Antibody Fv variants against a bacterial DUF2283 domain-containing protein

Target, a bacterial DUF2283 domain-containing protein: MRITYDTQADALYIQLREGKFVRNQEVAEGVILDIGEGDVLLGIEILEASTRLSPGDLARVEVLMPLEWVSTSS

Starting Fv, with heavy (HC) and light (LC) chains each numbered sequentially: VH: EVQLVQSGAEVKKPGSSVKVSCKASGGTFNDYVYSWVRQAPGQGLEWMGVIVPFYGTTDYAQKFQGRVTITADESTSTAYMELSSLRSEDTAVYYCARSRIFFPHSVFWYWGQGTLVTVSS VL: NFMLTQPHSVSESPGKTVTISCTRSSGSVEFFYVQWYQQRPGSAPTTVIYRGKFRPSGVPDRFSGSIDSSSNSASLTISGLKTEDEADYYCQSVDSSTQSAVFGGGTKLTVL

Predicted structure:
Amino acid sequence: MRITYDTQADALYIQLREGKFVRNQEVAEGVILDIGEGDVLLGIEILEASTRLSPGDLARVEVLMPLEWVSTSS
Amino acid sequence: EVQLVQSGAEVKKPGSSVKVSCKASGGTFNDYVYSWVRQAPGQGLEWMGVIVPFYGTTDYAQKFQGRVTITADESTSTAYMELSSLRSEDTAVYYCARSRIFFPHSVFWYWGQGTLVTVSS
Amino acid sequence: NFMLTQPHSVSESPGKTVTISCTRSSGSVEFFYVQWYQQRPGSAPTTVIYRGKFRPSGVPDRFSGSIDSSSNSASLTISGLKTEDEADYYCQSVDSSTQSAVFGGGTKLTVL
């Protein structure tokens, strides 16, 4: 999963998987799904991200993961 | 700052080939997608093709299929466009343009300065 | 394959409003968003509207974009026209079947 922010567009992009683009689908103002072949979700765009999210939230990402995938060896 | 810097102007004879370079700075080269767009004198913009360096895939406009080859070299952060079997109607300014990996043709955020290729006998 | 059709030229006086249309011949403008580029003489294009209606940072708010699904078209509207707005304007969209970009023929805006 890759999250990028474009300062010129003021757009946050969440890349979920690779694939051949088929269409966009706006599900709320400025929130766009990118749909690929086989109706799979390729990514999510959040446009005008600085007004939809706080600047502090744009600078900070937390990932809370289950303990069972944490390695018990080095 | 993002910059796309193209190679200099070229004068070519009909039947020859031209290879134009586009050196990208700013960001990671393989996170982006590079298109080539040309503009004949007094004419509109014409998309020629694209490379997705991360996947190593290309797509070409039907008009140029068989004559255009687009390549990329991650180690030098440079995209290339080669057009073969040149004719006088290929005289144009050739631009490289950058877009996002998921939307390889959707929005051209950054453009090179353009490279004039003149084809004359 | 599809076409994007623009008027060849438009003109208007400083301070007035102009609208440039872009009609997509097939595939909905709701699913295949239209971008708008400004090109001044001797310069590379720059993006003024993307995704039909959004402005990049630094583009004046007198530039606006809209789409009309019933006519399958996009429009670029420039209010409060200035002489510096005199340029060529291109719309662009994607052809997902061939993974290609398509430009309209361009519109020359003259500010008199």

All structures and binding effects here come from computation rather than measurement.

HC Arg100→Leu, in CDR-H3, ranks higher than the starting design and becomes the reference, the design on which further variants are built and judged. Arginine forms a salt bridge with target Asp6 and a hydrogen bond with Thr4. Leucine gives up both but still rests against Asp6, while HC Phe102 gains contact with target Glu45. A compact nonpolar side chain may suit this strand because it avoids the cost of stripping water from a charge.

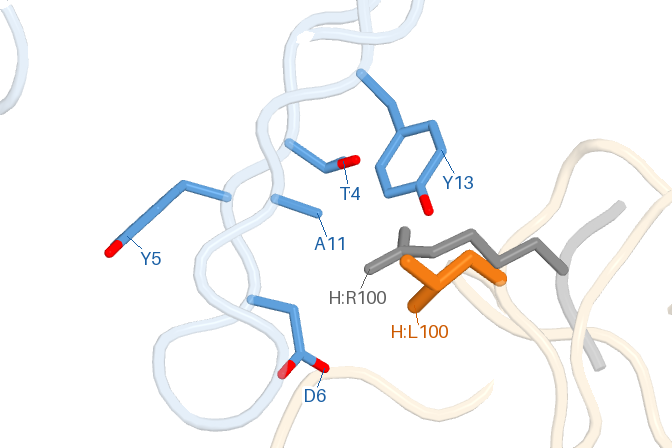
HC Arg100→Leu near target Thr4 and Asp6, with the old side chain gray, the new one orange and target residues blue. Dashes in these pictures mark polar contacts in a single prediction; the text follows the consensus of the predictions, so the two can differ.

LC Tyr33→Phe, in CDR-L1, comes out ahead in the prediction and is carried forward. Removing the hydroxyl ends a hydrogen bond to the backbone of target Glu26, but the ring stays against Asn24 and Ile32. The ring appears to be the useful part, and the hydroxyl may not repay its burial.

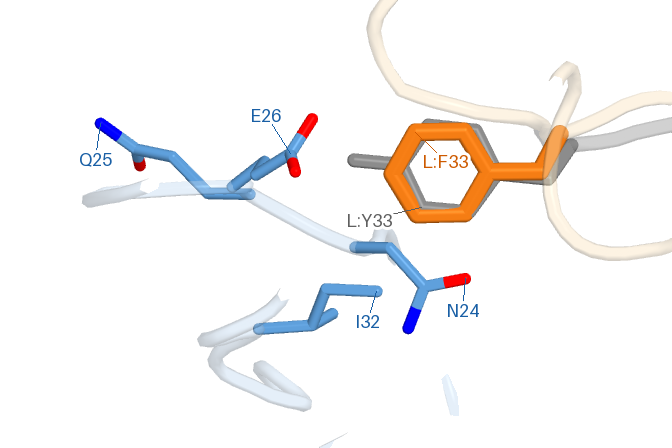
LC Tyr33→Phe with target Asn24, Glu26 and Ile32.

LC Arg51→Ser, in CDR-L2, ranks lower than the reference. Arginine pairs with target Glu45, hydrogen-bonds to Asn24 and lies along Ile32 and Leu47. Serine only grazes the two hydrophobic residues. New HC contacts elsewhere apparently cannot make up for the lost reach and charge.

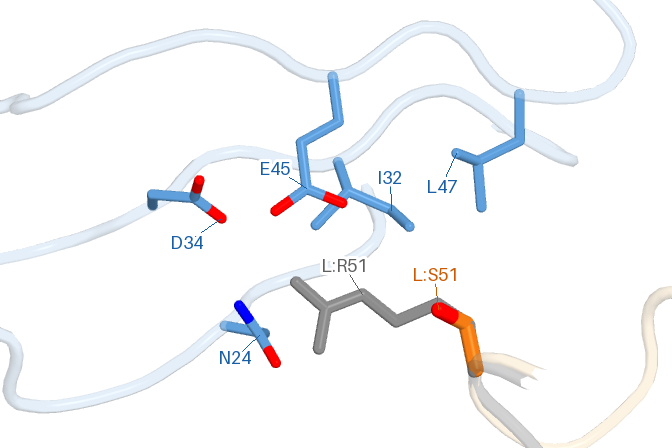
LC Arg51→Ser with target Asn24, Ile32, Glu45 and Leu47.

With LC Phe54→Asp, in CDR-L2, the variant comes out far behind in the prediction. Phenylalanine covers target Gly30, Leu47 and Glu48. The variant cannot be placed reliably on the target, so its contacts are unknown. Plausibly it suffers both from losing the ring and from bringing a negative charge toward target Glu26, Glu29 and Glu48.

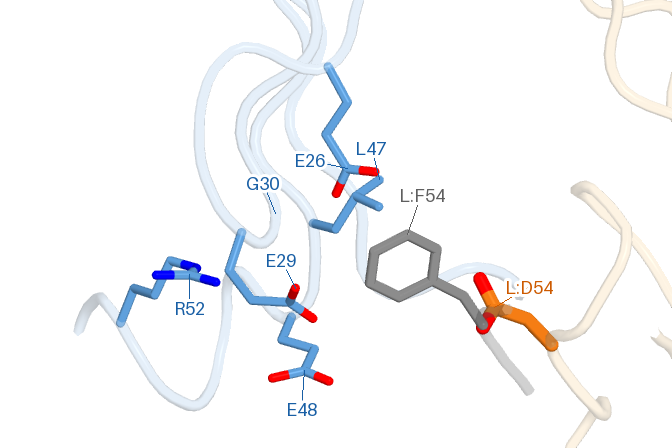
LC Phe54→Asp with target Glu26, Glu29, Gly30, Leu47 and Glu48.

LC Ser96→Trp, in CDR-L3, ranks lower. Serine fits against target Phe21 and Val22 and hydrogen-bonds to the Val22 backbone. Tryptophan retains only the packing with Val22, and LC Val94 also loses touch with target Phe21, suggesting that the indole is too bulky here.

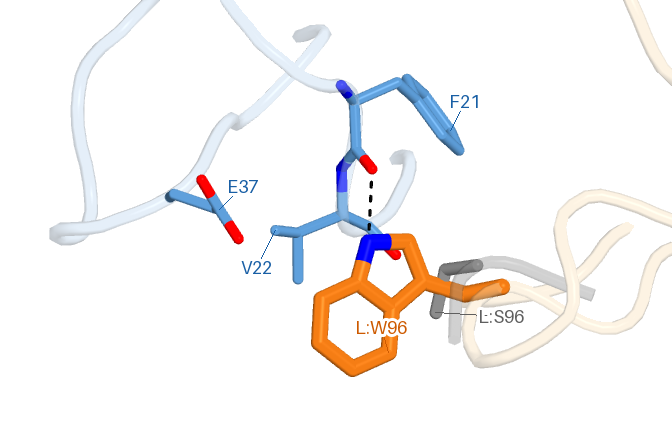
LC Ser96→Trp beside target Phe21 and Val22.

LC Ser57→Thr, in CDR-L2, ranks about level with the reference and is not kept. Serine only brushes target Gln8, whereas threonine hydrogen-bonds to its backbone, and HC Phe54 picks up target Arg2. The added contacts bring no clear advantage, and either small hydroxyl residue seems acceptable.

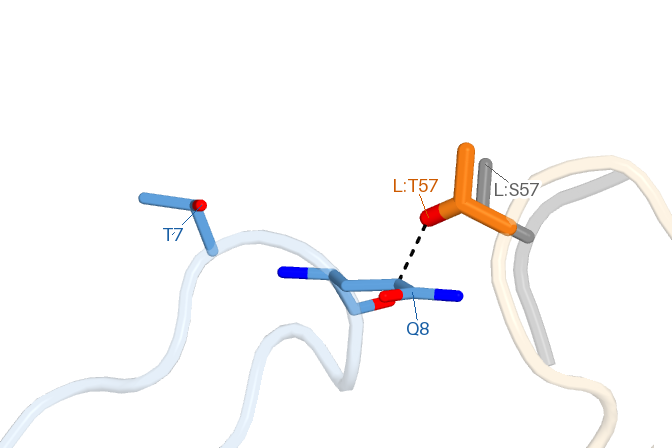
LC Ser57→Thr beside target Thr7 and Gln8.

The prediction puts LC Ser96→Leu behind the reference. Leucine touches both target Phe21 and Val22 but cannot make serine's hydrogen bond. LC Val94 loses its packing with target Phe21, LC Gln99 its bond to that residue's backbone, and HC Tyr32 its bond to target Asp6. As with tryptophan, a larger side chain seems to unsettle CDR-L3.

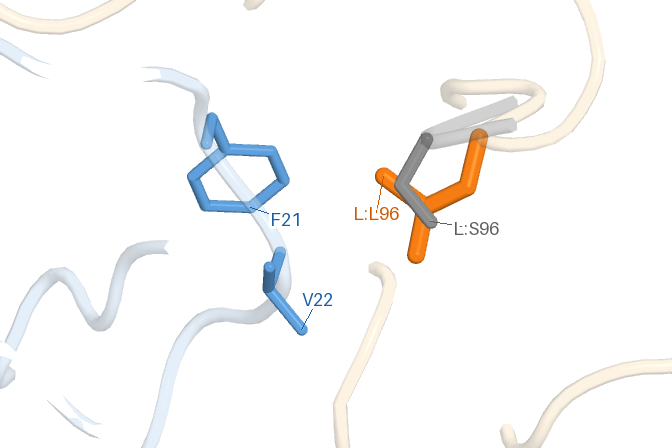
LC Ser96→Leu beside target Phe21 and Val22.

LC Phe54→Arg ranks lower. Arginine keeps contact with target Leu47 and forms salt bridges with Glu26, Glu29 and Glu48, but it leaves Gly30 and approaches the like charge of target Arg52. LC Lys53 loses its own bridge to target Glu26, and hydrogen bonds from HC Tyr32 and LC Ser96 disappear. Surface ion pairs are probably a poor exchange for a well-seated ring.

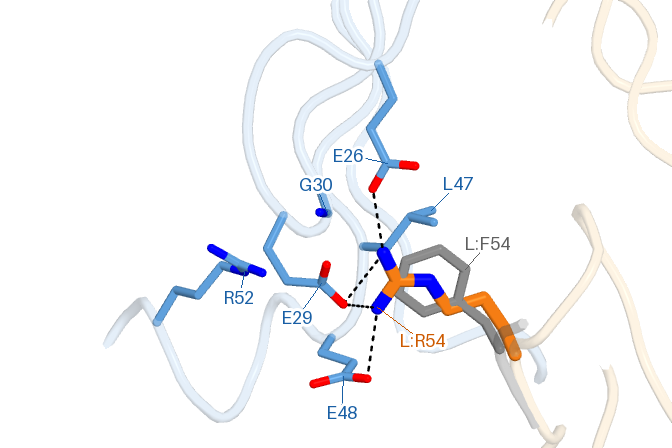
LC Phe54→Arg among target Glu26, Glu29, Glu48 and Arg52.

LC Phe31→Asp, in CDR-L1, leaves the ranking essentially unchanged, and the reference stands. Both residues lie against target Arg23 and share a backbone-to-backbone hydrogen bond with Asn24. That bond needs no particular side chain, which may explain why so different a replacement is tolerated.

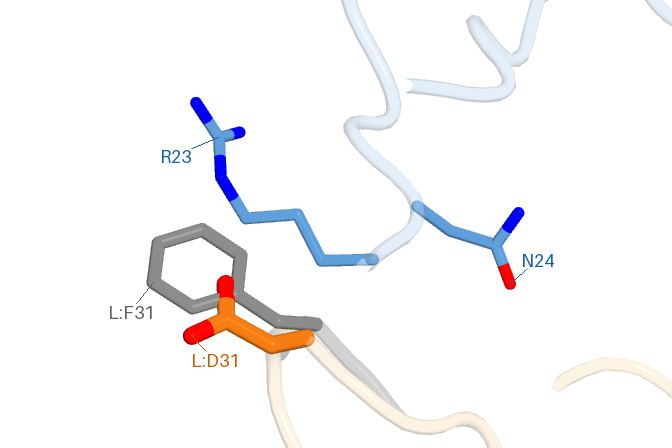
LC Phe31→Asp with target Arg23 and Asn24.

LC Lys53→Arg, in CDR-L2, comes out about even and is set aside. Either residue forms a salt bridge with target Glu26, so the positive charge seems to matter more than its shape. Elsewhere the HC gains some packing, while LC Ser96 loses its bond to target Val22.

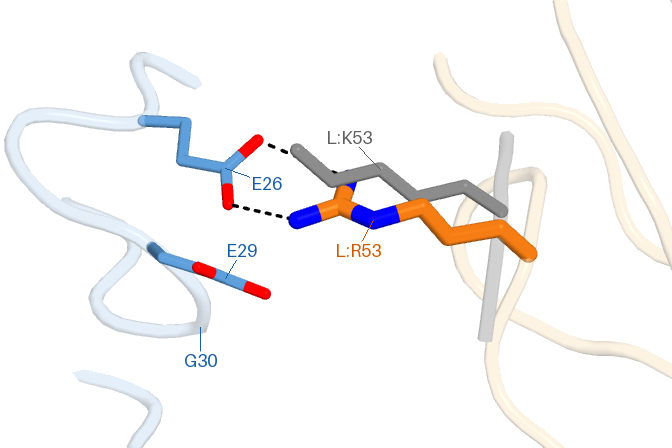
LC Lys53→Arg near target Glu26 and Glu29.

LC Pro56→Phe, in CDR-L2, ranks higher and joins the reference. Proline has no lasting contact with the target, whereas phenylalanine reaches Ala9 in a target loop. HC Asp31 gains contact with target Thr4, and HC Phe54 with Arg2 and Gln15. In exchange, HC Tyr110 and LC Ser96 lose hydrogen bonds to target Gln8 and Val22, respectively, and LC Phe32 leaves target Arg23. The added packing likely outweighs these losses.

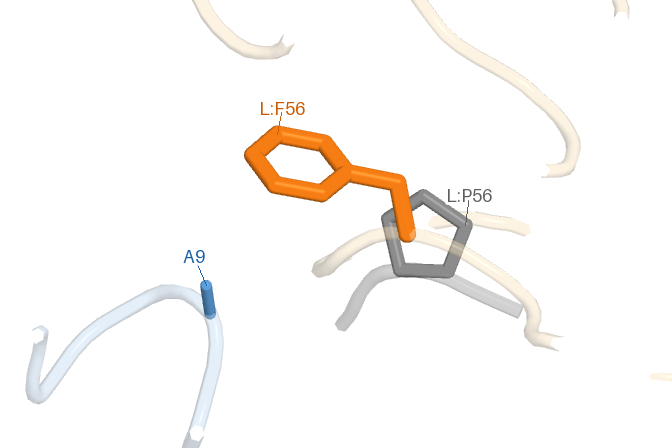
LC Pro56→Phe beside target Ala9.

HC Phe103→Tyr, in CDR-H3, ranks alongside the new reference and is not adopted. Both rings sit against target Phe21, Asp34 and Leu42. Tyrosine adds a hydrogen bond to the backbone of target Gly19, while its own backbone keeps the bond to Asn24 and loses the one to Asp34. With the aromatic packing intact, the polar changes appear to cancel.

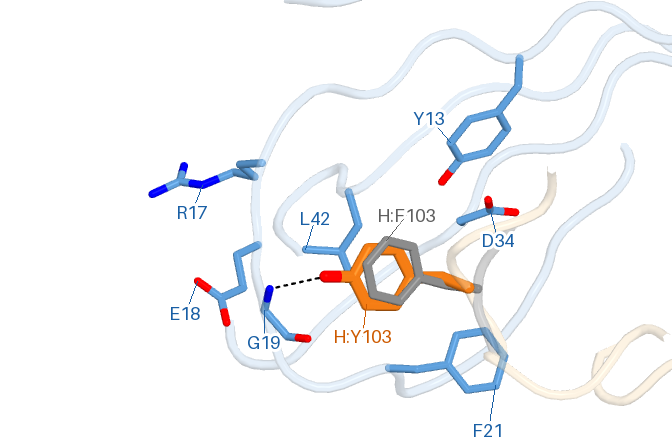
HC Phe103→Tyr with target Gly19, Phe21, Asp34 and Leu42.

LC Phe54→Tyr roughly ties with the reference, so phenylalanine stays. Tyrosine preserves the contacts with target Gly30, Leu47 and Glu48 and adds hydrogen bonds to Glu26 and the Gly30 backbone. These may merely replace bonds to water, leaving the ring as the main contributor.

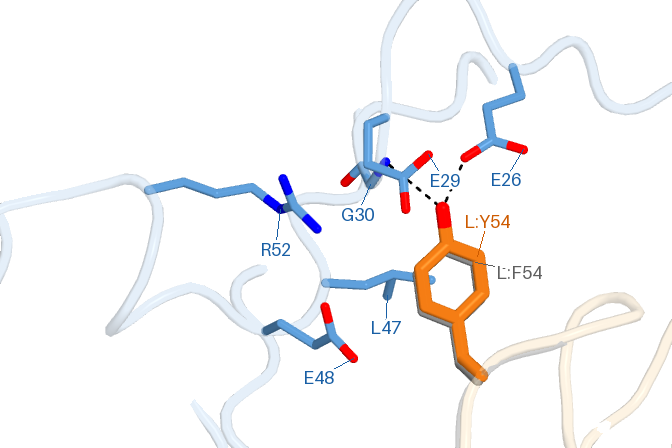
LC Phe54→Tyr with target Glu26, Gly30, Leu47 and Glu48.

LC Arg51→Gly comes out behind in the prediction. Without a side chain, the position loses its interactions with target Asn24, Ile32, Glu45 and Leu47, and HC Phe102 also parts from the last two. Together with the serine variant, this suggests that the site favors a long side chain with a positive tip.

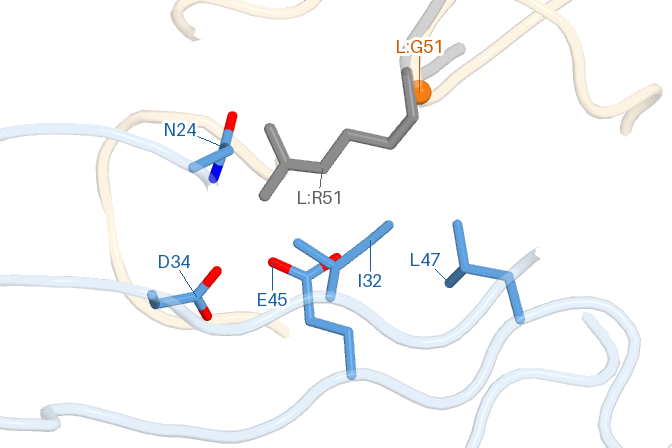
LC Arg51→Gly with target Asn24, Ile32, Glu45 and Leu47.

LC Phe54→Arg, now on the reference carrying LC Phe56, again ranks lower. The ring's packing gives way to the same salt bridges with target Glu26, Glu29 and Glu48, with Leu47 still in contact and Arg52 close by. LC Lys53 once more loses target Glu26, so the neighboring positive side chains may be competing for it.

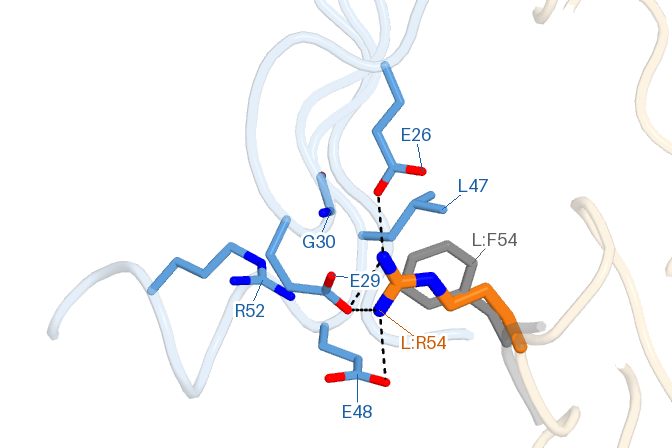
LC Phe54→Arg with target Glu26, Glu29, Leu47, Glu48 and Arg52.

With HC Phe103→Arg, the variant ranks lower. Arginine hydrogen-bonds to the backbone of target Gly19, as tyrosine does, but gives up the packing against Phe21, Asp34 and Leu42 and the backbone's bonds to Asn24 and Asp34. The comparison points to the ring as what this largely hydrophobic patch needs.

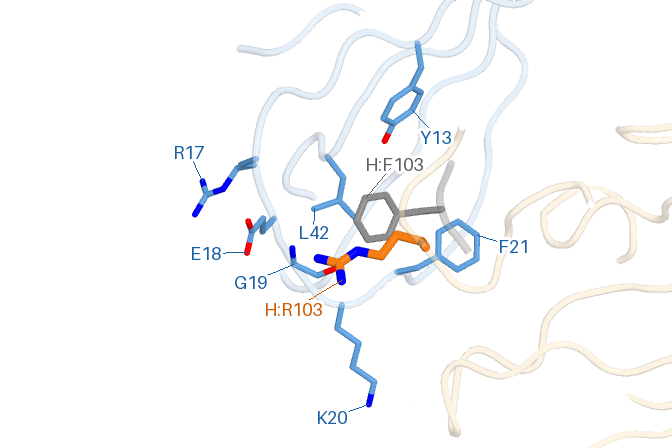
HC Phe103→Arg with target Gly19, Phe21 and Leu42.

HC Tyr110→Ala, in CDR-H3, falls behind in the prediction. Tyrosine hydrogen-bonds to target Asp6 and lies against Asp6 and Gln8, while alanine seems too short to hold either. HC Asp31 and Phe54 also lose packing, which new LC contacts apparently do not offset.

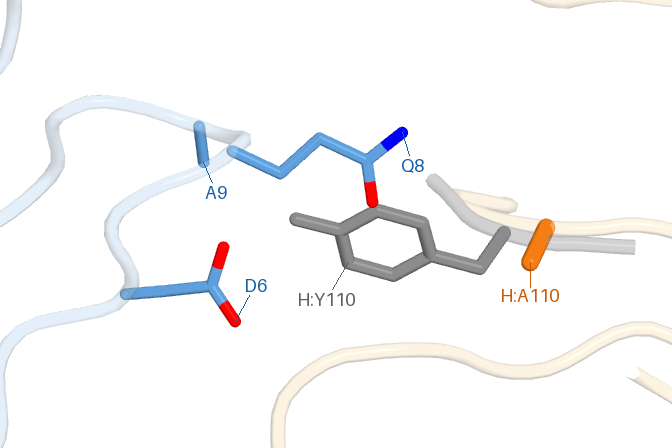
HC Tyr110→Ala near target Asp6, Gln8 and Ala9.

HC Tyr110→Leu ranks lower too. Although larger than alanine, leucine likewise makes no persistent contact with target Asp6 or Gln8. Nonpolar bulk alone seems insufficient, though these variants do not separate the value of tyrosine's ring from that of its hydroxyl.

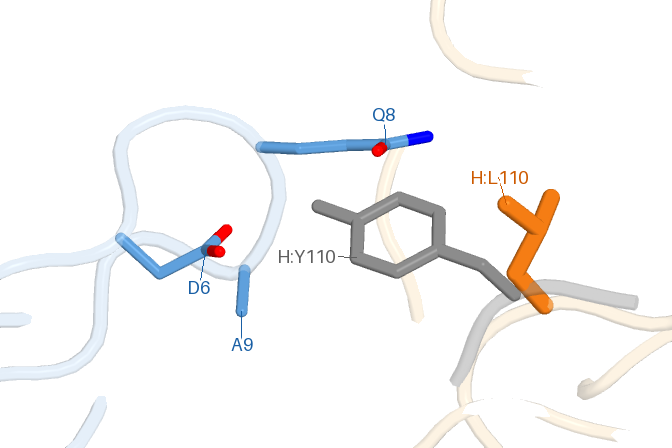
HC Tyr110→Leu near target Asp6, Gln8 and Ala9.

The best design overall is HC Arg100→Leu + LC Tyr33→Phe + LC Pro56→Phe. It ranks far higher than the start, and its interface is predicted with confidence.

Final sequences: VH: EVQLVQSGAEVKKPGSSVKVSCKASGGTFNDYVYSWVRQAPGQGLEWMGVIVPFYGTTDYAQKFQGRVTITADESTSTAYMELSSLRSEDTAVYYCARSLIFFPHSVFWYWGQGTLVTVSS VL: NFMLTQPHSVSESPGKTVTISCTRSSGSVEFFFVQWYQQRPGSAPTTVIYRGKFRFSGVPDRFSGSIDSSSNSASLTISGLKTEDEADYYCQSVDSSTQSAVFGGGTKLTVL

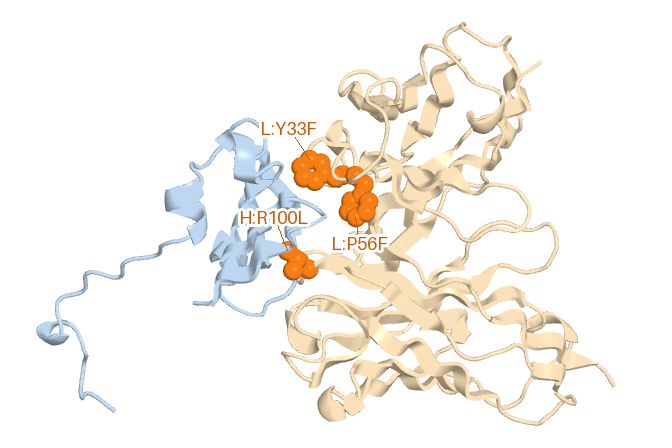
The final complex, with the target pale blue, the binder pale orange and the side chains that differ from the start as orange spheres.

Against this target, the predictions favor aromatic and nonpolar packing from CDR-H3, CDR-L1 and CDR-L2. Phenylalanine or tyrosine suits both HC 103, against target Phe21 and Leu42, and LC 54, over target Gly30 and Leu47. Leucine is preferred to arginine at HC 100, beside target Asp6. Phenylalanine is favored at LC 33, against target Ile32, and at LC 56, against target Ala9.

The favored polar residues also pack closely: arginine at LC 51 for target Glu45, tyrosine at HC 110 for target Asp6, and a small serine at LC 96. LC 31, 53 and 57 tolerate the replacements tried. The predictions argue against shortening LC 51, enlarging LC 96, making HC 110 aliphatic, or trading the ring at HC 103 or LC 54 for a charge, above all aspartate at LC 54.